The most distinctive residue of this site is a tryptophan, held in a loop between a serine and a valine. Around it the target offers a helix face with cysteine, tyrosine, histidine and phenylalanine, edged by lysines and aspartates, plus a short strand. The target is a Bet v I/Major latex protein domain-containing protein from Populus, a relative of the major birch pollen allergen. The binder is a minibinder of 91 residues. Every structure and every binding effect described here is computed, and nothing has been measured.

Target sequence: MAKEKHVETKIRDGSKDKFYHFFKCTVYLLTDICPNIVKSIKLIDGTTSWVASPGSHNVIEFKSRCVRGAIIEVKDTVTDVLDSSRTIIYKIDEYRKEDGGIGDITGVKLEVTDDDYARWIVSYNNTNPDEYLDLLKSVNEAVDNYINTHK

Starting binder sequence: MNAYIERMEAAEAGMSPEERAQHRAALMQQYGIEDMSEADYEEYLQFKREHFRRAAAAASEQGAQMTLEEYEELESELFLFFLASKQQENQ

Co-folded model of the target and the binder:
């Protein structure tokens, strides 16, 4: 039976809509905002729009914090975009650690709450999700800083 | 290769003051906005241009070119993003 674990970040008050729209339509900025965390993000498998919609396919390469120089490659498919609750749901098609092979992280969900929390909820079976969650929490902090440094 | 962006920039540069006012009014009506200053409108246009250039560059790095429909989708979401930023500034 699949397990869930989450991280969340309290983002700057009033940032919930900006934070959500960043992930919905401007994720190509991640390599500029946090190059020490995100090495690359690409649209794959026929996806040509950066605006997330059901069926959007992405591959993200994260820089591992556990093994210097190693890459964590995450291929995902957006399954749902729920604007009313600032929620994006992804199926994880492949979670691959360069040094450890393919893991069984199966899903991730972004929720940006009414009280300005950015929450990532990871679904997994046997693979420890903690490194992925730590990377996502660091991305939260970088994005929150980015969207709020332009007064 | 970035023909969409070039055409958009040329069209925006070529708009008369009346055409700009009409476009601003259309945006306000479409999104239910009661006030958007001329300055905010021009700032939005610049915000959109910058993001279109960045999005197109990101696509080009992976050997892809954005379609008209993709630019139109992005434009709608960028306007909502811009509005969220302006609302936060006023708090």
């Amino acid at each position: 039976m699949a397990k869930e674990k989450h991280v969340e970040t309290k983002i700057r008050d009033g940032s919930k809509d900006k934070f959500y729209h960043f992930f919905k339509c401007t994720v190509y900025l991640l390599t500029d905002i946090c190059p020490n965390i995100v090495k690359s993000i690409k649209l794959i498998d026929g996806t040509t729009s950066w605006v997330a919609s059901p069926g959007s396919h992405n591959v993200i390469e994260f820089k591992s914090r556990c093994v210097r120089g190693a890459i964590i490659e995450v291929k995902d498919t957006v399954t749902d975009v729920l604007d009313s609750s600032r929620t994006i749901i992804y199926k994880i098609d492949e979670y691959r650690k360069e040094d450890g092979g393919i893991g069984d992280i199966t899903g991730v969900k972004l929720e940006v709450t009414d009280d300005d929390y950015a929450r990532w909820i990871v679904s997994y079976n046997n693979t420890n999700p903690d490194e992925y969650l730590d990377l996502l929490k660091s991305v939260n902090e970088a994005v929150d800083n980015y969207i709020n440094t332009h007064k | 290769m970035n023909a969409y962006i070039e055409r958009m920039e040329a069209a925006e540069a070529g708009m008369s003051p009346e055409e700009r006012a009409q476009h601003r009014a259309a945006l306000m009506q479409q999104y239910g906005i009661e006030d958007m200053s001329e300055a905010d409108y021009e700032e939005y246009l610049q915000f959109k241009r910058e993001h279109f250039r960045r999005a197109a560059a990101a696509a080009s790095e992976q050997g892809a070119q954005m379609t008209l429909e993709e630019y139109e989708e992005l434009e709608s979401e960028l306007f909502l993003f811009f509005l969220a930023s302006k609302q936060q500034e006023n708090q």

The tryptophan is Trp50 of the target. The starting binder is the first parent sequence, and the model does not place it on the target with confidence, so its contacts cannot be described. Each candidate below is compared with the parent sequence of its moment.

### Glu70Leu/Leu74Ile

Both substitutions fall on helix 4 of the binder. One swaps an acid for a greasy side chain, and the other reshapes a greasy one. What Glu70 and Leu74 touch in the parent sequence is unknown.

If I had to sum up Glu70Leu/Leu74Ile in a word, it'd be worse, as a prediction. The parent sequence stays as it was. The new side chains have no reliable placement either, so the contacts offer no reason, and the pair cannot be split.

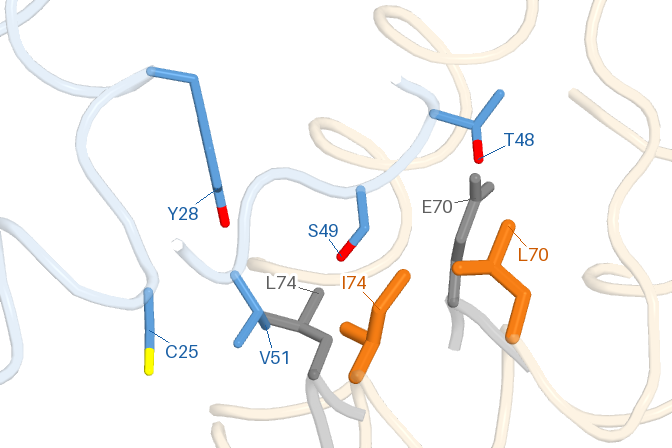
Close-up of Glu70Leu/Leu74Ile, with the old side chains in gray, the new ones in orange and target residues Cys25, Tyr28, Thr48, Ser49 and Val51 in blue. Each close-up shows one of several predicted models, with close polar atoms joined by dashes; the discussion ignores those that don't recur across predictions.

### Ala58Leu

Ala58 sits on helix 3 of the binder, and leucine adds bulk there. The old residue's contacts are again unknown.

With Ala58Leu installed, the binder is predicted to prove inferior, and the substitution is dropped. Leu58 has no dependable position on the target. The extra size may be unwelcome, but no contact shows it.

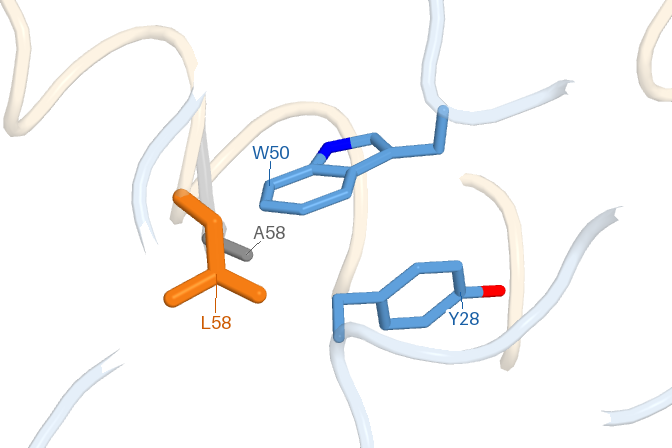
Close-up of Ala58Leu near target residues Tyr28 and Trp50.

### Glu89Ala

Glu89 lies near the end of helix 4. Alanine removes its negative charge and most of its side chain. The parent sequence gives no trustworthy contacts for it.

The modeled complex suggests that Glu89Ala, versus the parent sequence, loosens binding to the target, so the parent sequence is kept. Ala89 cannot be placed with confidence, and the result stays unexplained.

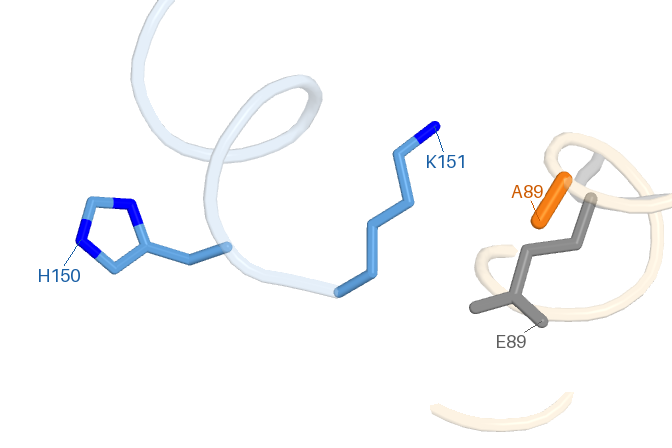
Close-up of Glu89Ala near target residues His150 and Lys151.

### Leu74Phe

This candidate returns to position 74 on helix 4, now with an aromatic ring in place of leucine, whose own contacts are unresolved.

Predicted effect on affinity, Leu74Phe: strongly beneficial. The substitution is carried forward into a new parent sequence. Phe74 now has a confident position, packed against the target's Cys25, Tyr28 and Val51. A likely reason is that a broad aromatic side chain covers this mostly nonpolar patch better than leucine does.

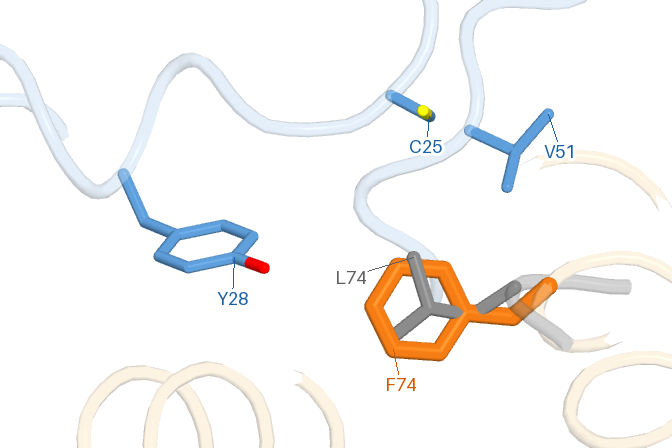
Close-up of Leu74Phe with target residues Cys25, Tyr28 and Val51.

### Glu43Arg/Phe74Met

Glu43, on helix 3, only grazes the target's Lys151. Phe74 holds the Cys25, Tyr28 and Val51 patch. The candidate reverses the charge at the first position and replaces the ring with a flexible chain at the second.

Modeled against the target, Glu43Arg/Phe74Met lands far below the parent sequence, which is retained. Neither new residue has a confident placement. Losing the aromatic ring may well hurt, but arginine also brings a positive charge toward Lys151, and the two effects cannot be separated.

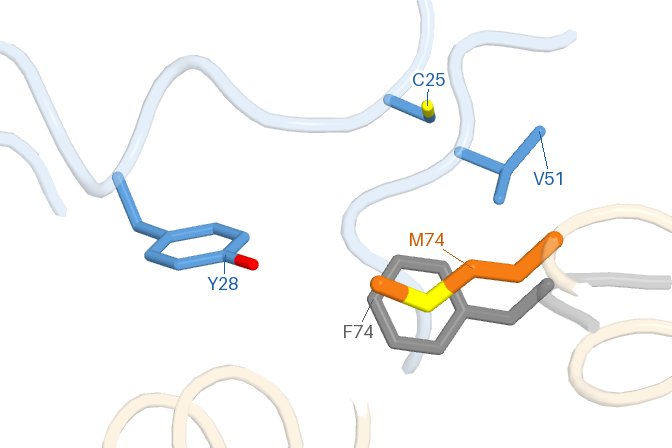
Close-up of Phe74Met with target residues Cys25, Tyr28 and Val51.

### Arg54Tyr/Gln62Arg

Both positions are on helix 3. Arg54 packs against the target's Tyr28 and Leu29 and forms a salt bridge with Asp32. Gln62 lies against Lys42, and its side chain hydrogen-bonds to the backbone of Leu43.

If I had to sum up Arg54Tyr/Gln62Arg in a word, it'd be worse, again as a prediction, and neither substitution is kept. Tyr54 still covers Tyr28 and Leu29 but loses the salt bridge. Arg62 makes only glancing contact with Asp45, Gly46 and Thr48, and the binder's Ala64 no longer packs on Thr48. Tyrosine carries no charge to pair with Asp32, which probably contributes, though the share of each substitution is unknown.

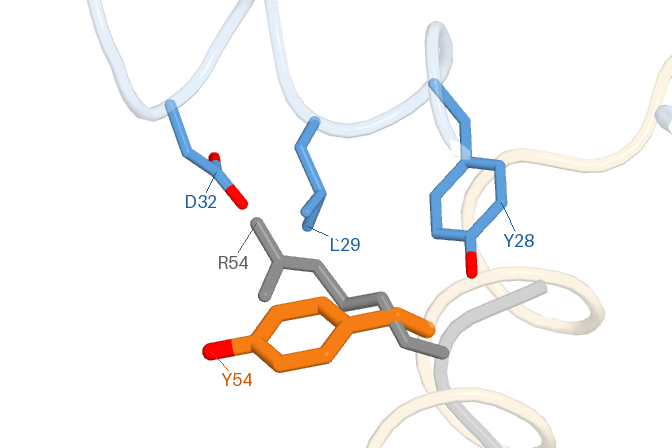
Close-up of Arg54Tyr with target residues Tyr28, Leu29 and Asp32.

### Glu50Arg/Leu80Lys

Glu50, on helix 3, has no lasting contact with the target. Leu80, on helix 4, packs against His21.

With Glu50Arg/Leu80Lys installed, the binder is predicted to prove far superior, and both substitutions join the parent sequence. Lys80 still packs on His21, while Arg50 just grazes Lys151. Elsewhere, the side chains of Arg54 and Gln88 gain hydrogen bonds to the backbones of Tyr28 and Asp13, and Ser85 loses its packing on Lys18. The new bonds may help, but these contacts do not fully explain so large a gain or say which substitution drives it.

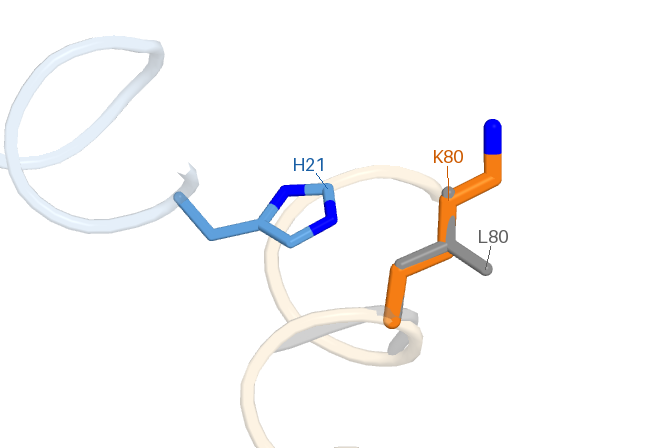
Close-up of Leu80Lys with target residue His21.

### Phe47Leu/Phe81His

Phe47, on helix 3, lightly touches the target's Lys151. Phe81, on helix 4, is more deeply engaged, packing against Lys18, His21, Phe22 and Thr26.

The modeled complex suggests that Phe47Leu/Phe81His, versus the parent sequence, loosens binding to the target severely. The parent sequence stands. Leu47 keeps the light touch, but His81 retains only Lys18. Gln62 gains a hydrogen bond to the backbone of Leu43, while the backbone of Ala55 loses its bond to Trp50. Histidine is smaller and more polar than phenylalanine, a plausible reason for the lost packing, although Phe47Leu may also contribute.

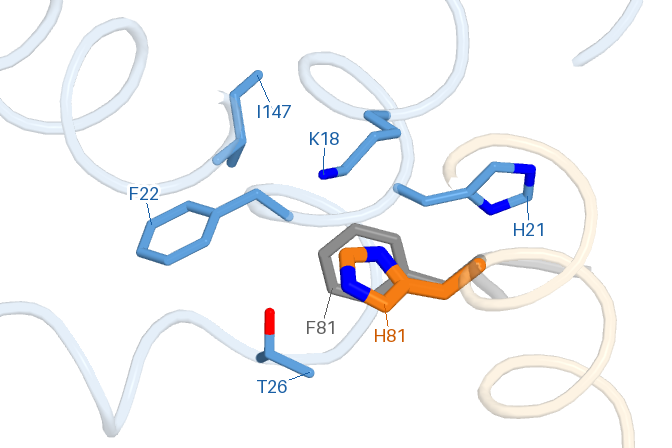
Close-up of Phe81His with target residues Lys18, His21, Phe22, Thr26 and Ile147.

### Gln88Leu

Gln88, near the end of helix 4, packs on the target's Gly14. Its side chain hydrogen-bonds to the backbone of Asp13 and to Ser15, Lys18 and Asn148.

Predicted effect on affinity, Gln88Leu: detrimental, so glutamine stays. Leu88 keeps Gly14 but loses all those hydrogen bonds, and Ser85 packing on Lys18 does not appear to compensate. The likely reason is simple: leucine's side chain cannot hydrogen-bond.

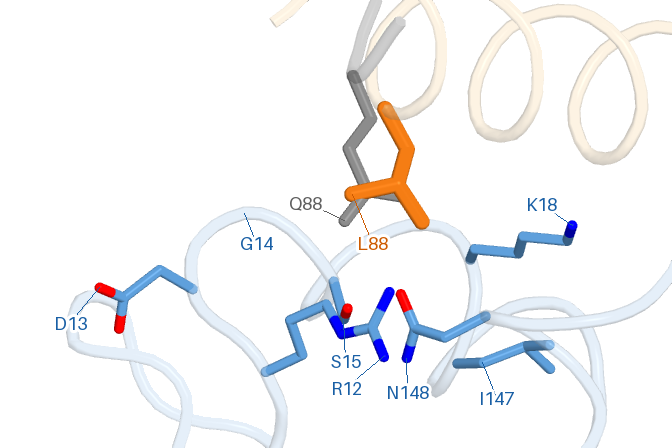
Close-up of Gln88Leu with target residues Arg12, Asp13, Gly14, Ser15, Lys18, Ile147 and Asn148.

### Phe82Ile

Phe82 is the neighbor of Phe81 on helix 4, yet it has no stable contact with the target. Isoleucine keeps the position greasy but removes the ring.

Modeled against the target, Phe82Ile lands far below the parent sequence, which is unchanged. Ile82 makes no stable contact either. Ser85 gains packing and a hydrogen bond at Lys18, while Phe81 loses Thr26 and Gln88 loses its bond to Lys18. Such small shifts hardly explain the size of the drop; Phe82 may matter more to the binder's own shape.

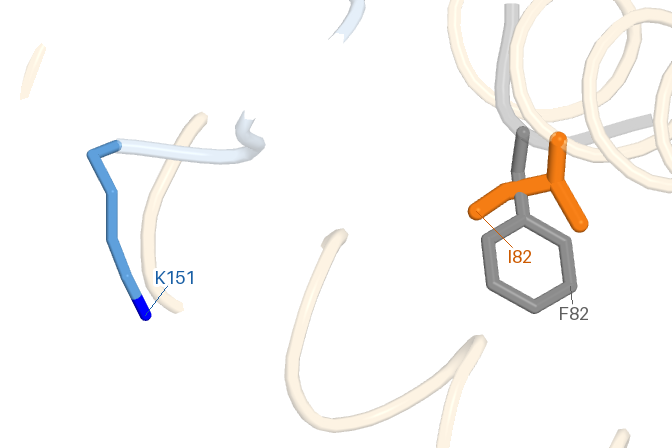
Close-up of Phe82Ile near target residue Lys151.

### Phe47Tyr

Phe47 returns alone, still just grazing Lys151. Tyrosine keeps the ring and adds a hydroxyl.

If I had to sum up Phe47Tyr in a word, it'd be much worse, by prediction, and phenylalanine is retained. Tyr47 has the same faint touch on Lys151. The losses lie on helix 4: Lys80 leaves His21, Phe81 leaves Phe22, and Ala84 leaves Asp17. The added polarity may disturb the binder itself, but the contacts do not prove it.

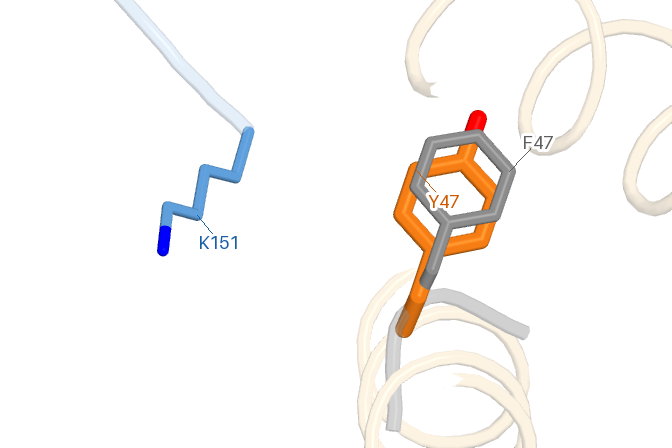
Close-up of Phe47Tyr with target residue Lys151.

### Met66Val/Ala84Lys

Met66 sits in the loop before helix 4 and packs on the target's Ser49. Ala84, on helix 4, lies against Asp17 and Lys18.

With Met66Val/Ala84Lys installed, the binder is predicted to prove far inferior, and the parent sequence is kept. Neither new side chain can be placed reliably. A long, positive lysine beside Lys18 is a plausible problem, but the shorter Val66 could share the blame.

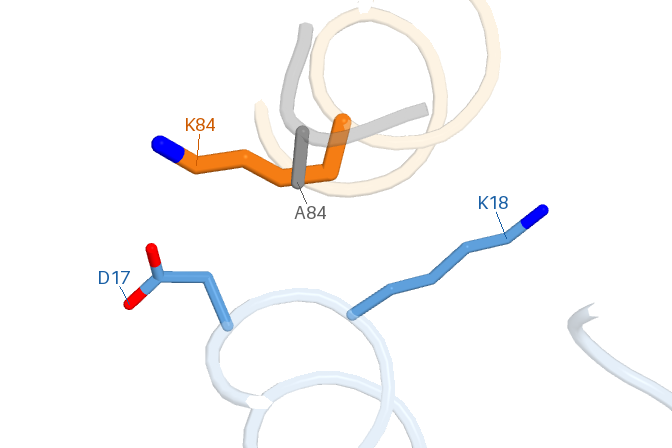
Close-up of Ala84Lys with target residues Asp17 and Lys18.

### Ser85Asp

Ser85, one step along helix 4, only skims the target's Lys18. Aspartate brings a negative charge to that lysine.

The modeled complex suggests that Ser85Asp, versus the parent sequence, loosens binding to the target, and serine stays. Asp85 does pack on Lys18 and form a salt bridge with it. However, Phe81 loses its packing on Phe22, which may cost more than the new charge pair returns.

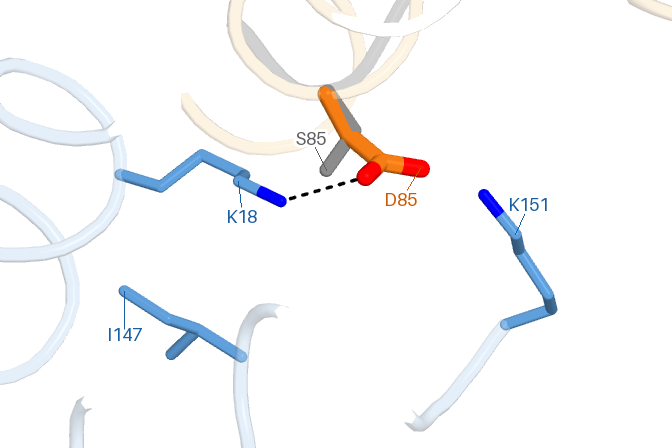
Close-up of Ser85Asp with target residues Lys18, Ile147 and Lys151.

### Glu70Asp

Glu70 now has a confident position, hydrogen-bonded to the target's Thr48 and packed on Ser49. Aspartate keeps the charge on a shorter side chain.

Predicted effect on affinity, Glu70Asp: beneficial. The substitution is carried forward. Asp70 keeps the bond to Thr48 and packs on both Thr48 and Ser49. Gln62 regains its bond to the backbone of Leu43, while Met66 loses Ser49 and Glu77 loses a hydrogen bond to His21. The shorter acid probably suits these small, polar residues better.

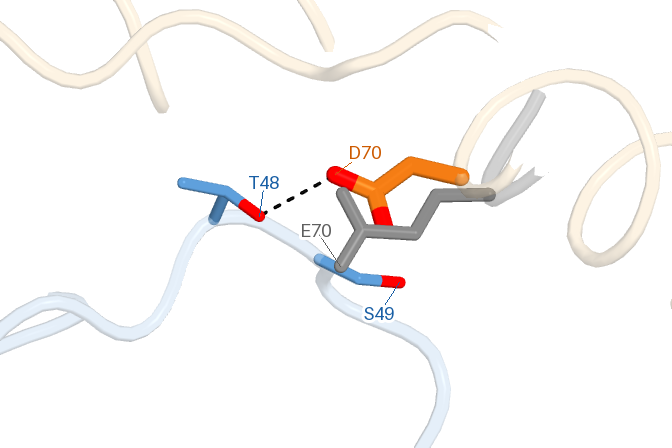
Close-up of Glu70Asp with target residues Thr48 and Ser49.

### Phe81Leu

Phe81 again packs against Lys18, His21, Phe22 and Thr26. Leucine is a smaller, nonaromatic replacement.

Modeled against the target, Phe81Leu lands far below the parent sequence, which keeps its phenylalanine. Leu81 holds Lys18 and His21 but not Phe22 or Thr26. Glu77 gains a hydrogen bond to His21, and Gln62 loses its bond to the backbone of Leu43. Leucine is probably too small to cover the whole patch.

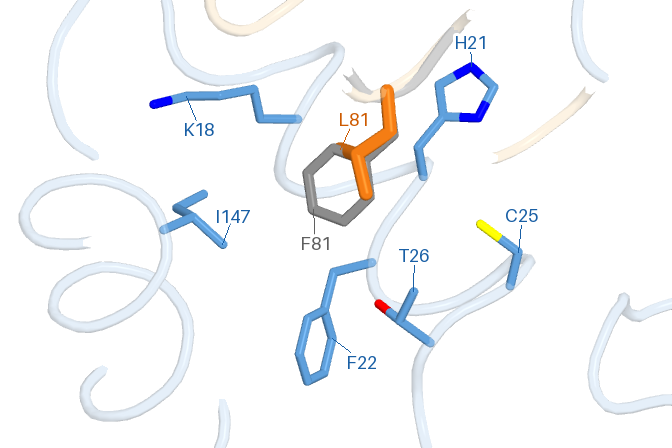
Close-up of Phe81Leu with target residues Lys18, His21, Phe22, Cys25, Thr26 and Ile147.

### Asn90Arg

Asn90 is next to the binder's last residue and has no stable contact with the target. Arginine adds length and a positive charge.

If I had to sum up Asn90Arg in a word, it'd be neutral, as a prediction, and the parent sequence is left alone. Arg90 finds no stable contact either, which fits the lack of effect.

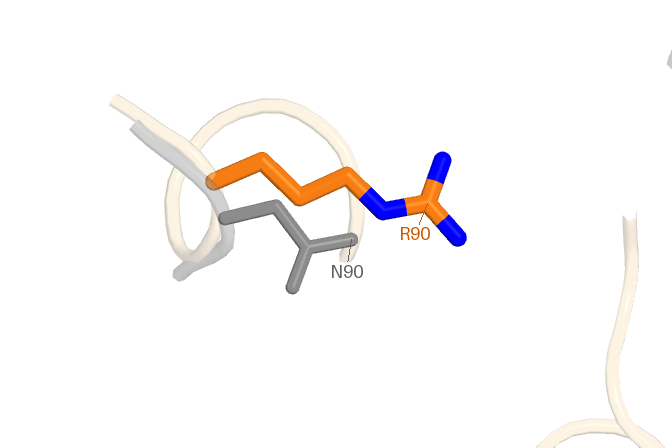
Close-up of Asn90Arg, with no target residue close enough to be drawn.

### The best design

The best predicted design is the parent sequence carrying Leu74Phe, Glu50Arg, Leu80Lys and Glu70Asp. It is predicted to be far better than the starting binder, and its modeled interface is confident.

Final binder sequence: MNAYIERMEAAEAGMSPEERAQHRAALMQQYGIEDMSEADYEEYLQFKRRHFRRAAAAASEQGAQMTLEDYEEFESELFKFFLASKQQENQ

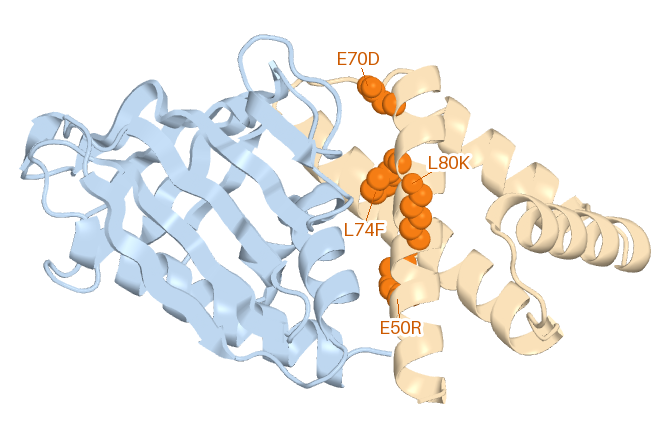
The whole final complex, with the target in pale blue, the binder in pale orange and the side chains that differ from the start as orange spheres.

### What this target wants from a binder

The predictions favor two aromatic anchors on helix 4. Position 74 wants phenylalanine against Cys25, Tyr28 and Val51; leucine is far weaker there, while isoleucine and methionine fare poorly only in paired candidates. Position 81 also wants phenylalanine, across Lys18, His21, Phe22 and Thr26. Leucine alone is much worse, and histidine fails alongside another change.

Around these anchors, polar side chains should match their partners. A short acid at 70 suits Thr48 and Ser49, and glutamine at 88 serves the Asp13 to Lys18 stretch and Asn148. On helix 3, Arg54 pairs with Asp32 and Gln62 reaches Leu43, though their replacements were only modeled together. Glu77 forms a salt bridge with Lys24. Lysine at 80 is compatible with His21, but its benefit is not separated from that of Arg50.

Near Trp50, small residues look sensible: Ala55 and Ala58 both meet it in the final model, and leucine at 58 is predicted worse, although in a parent without a confident placement. Ala84 also fits closely, and lysine there is suspect but not isolated.

The predictions advise against trading an anchor's packing for a new charge pair, as Ser85Asp suggests. They also advise against treating residues with little target contact as free to change: Phe47 and Phe82 are both sensitive, for reasons the contacts leave open.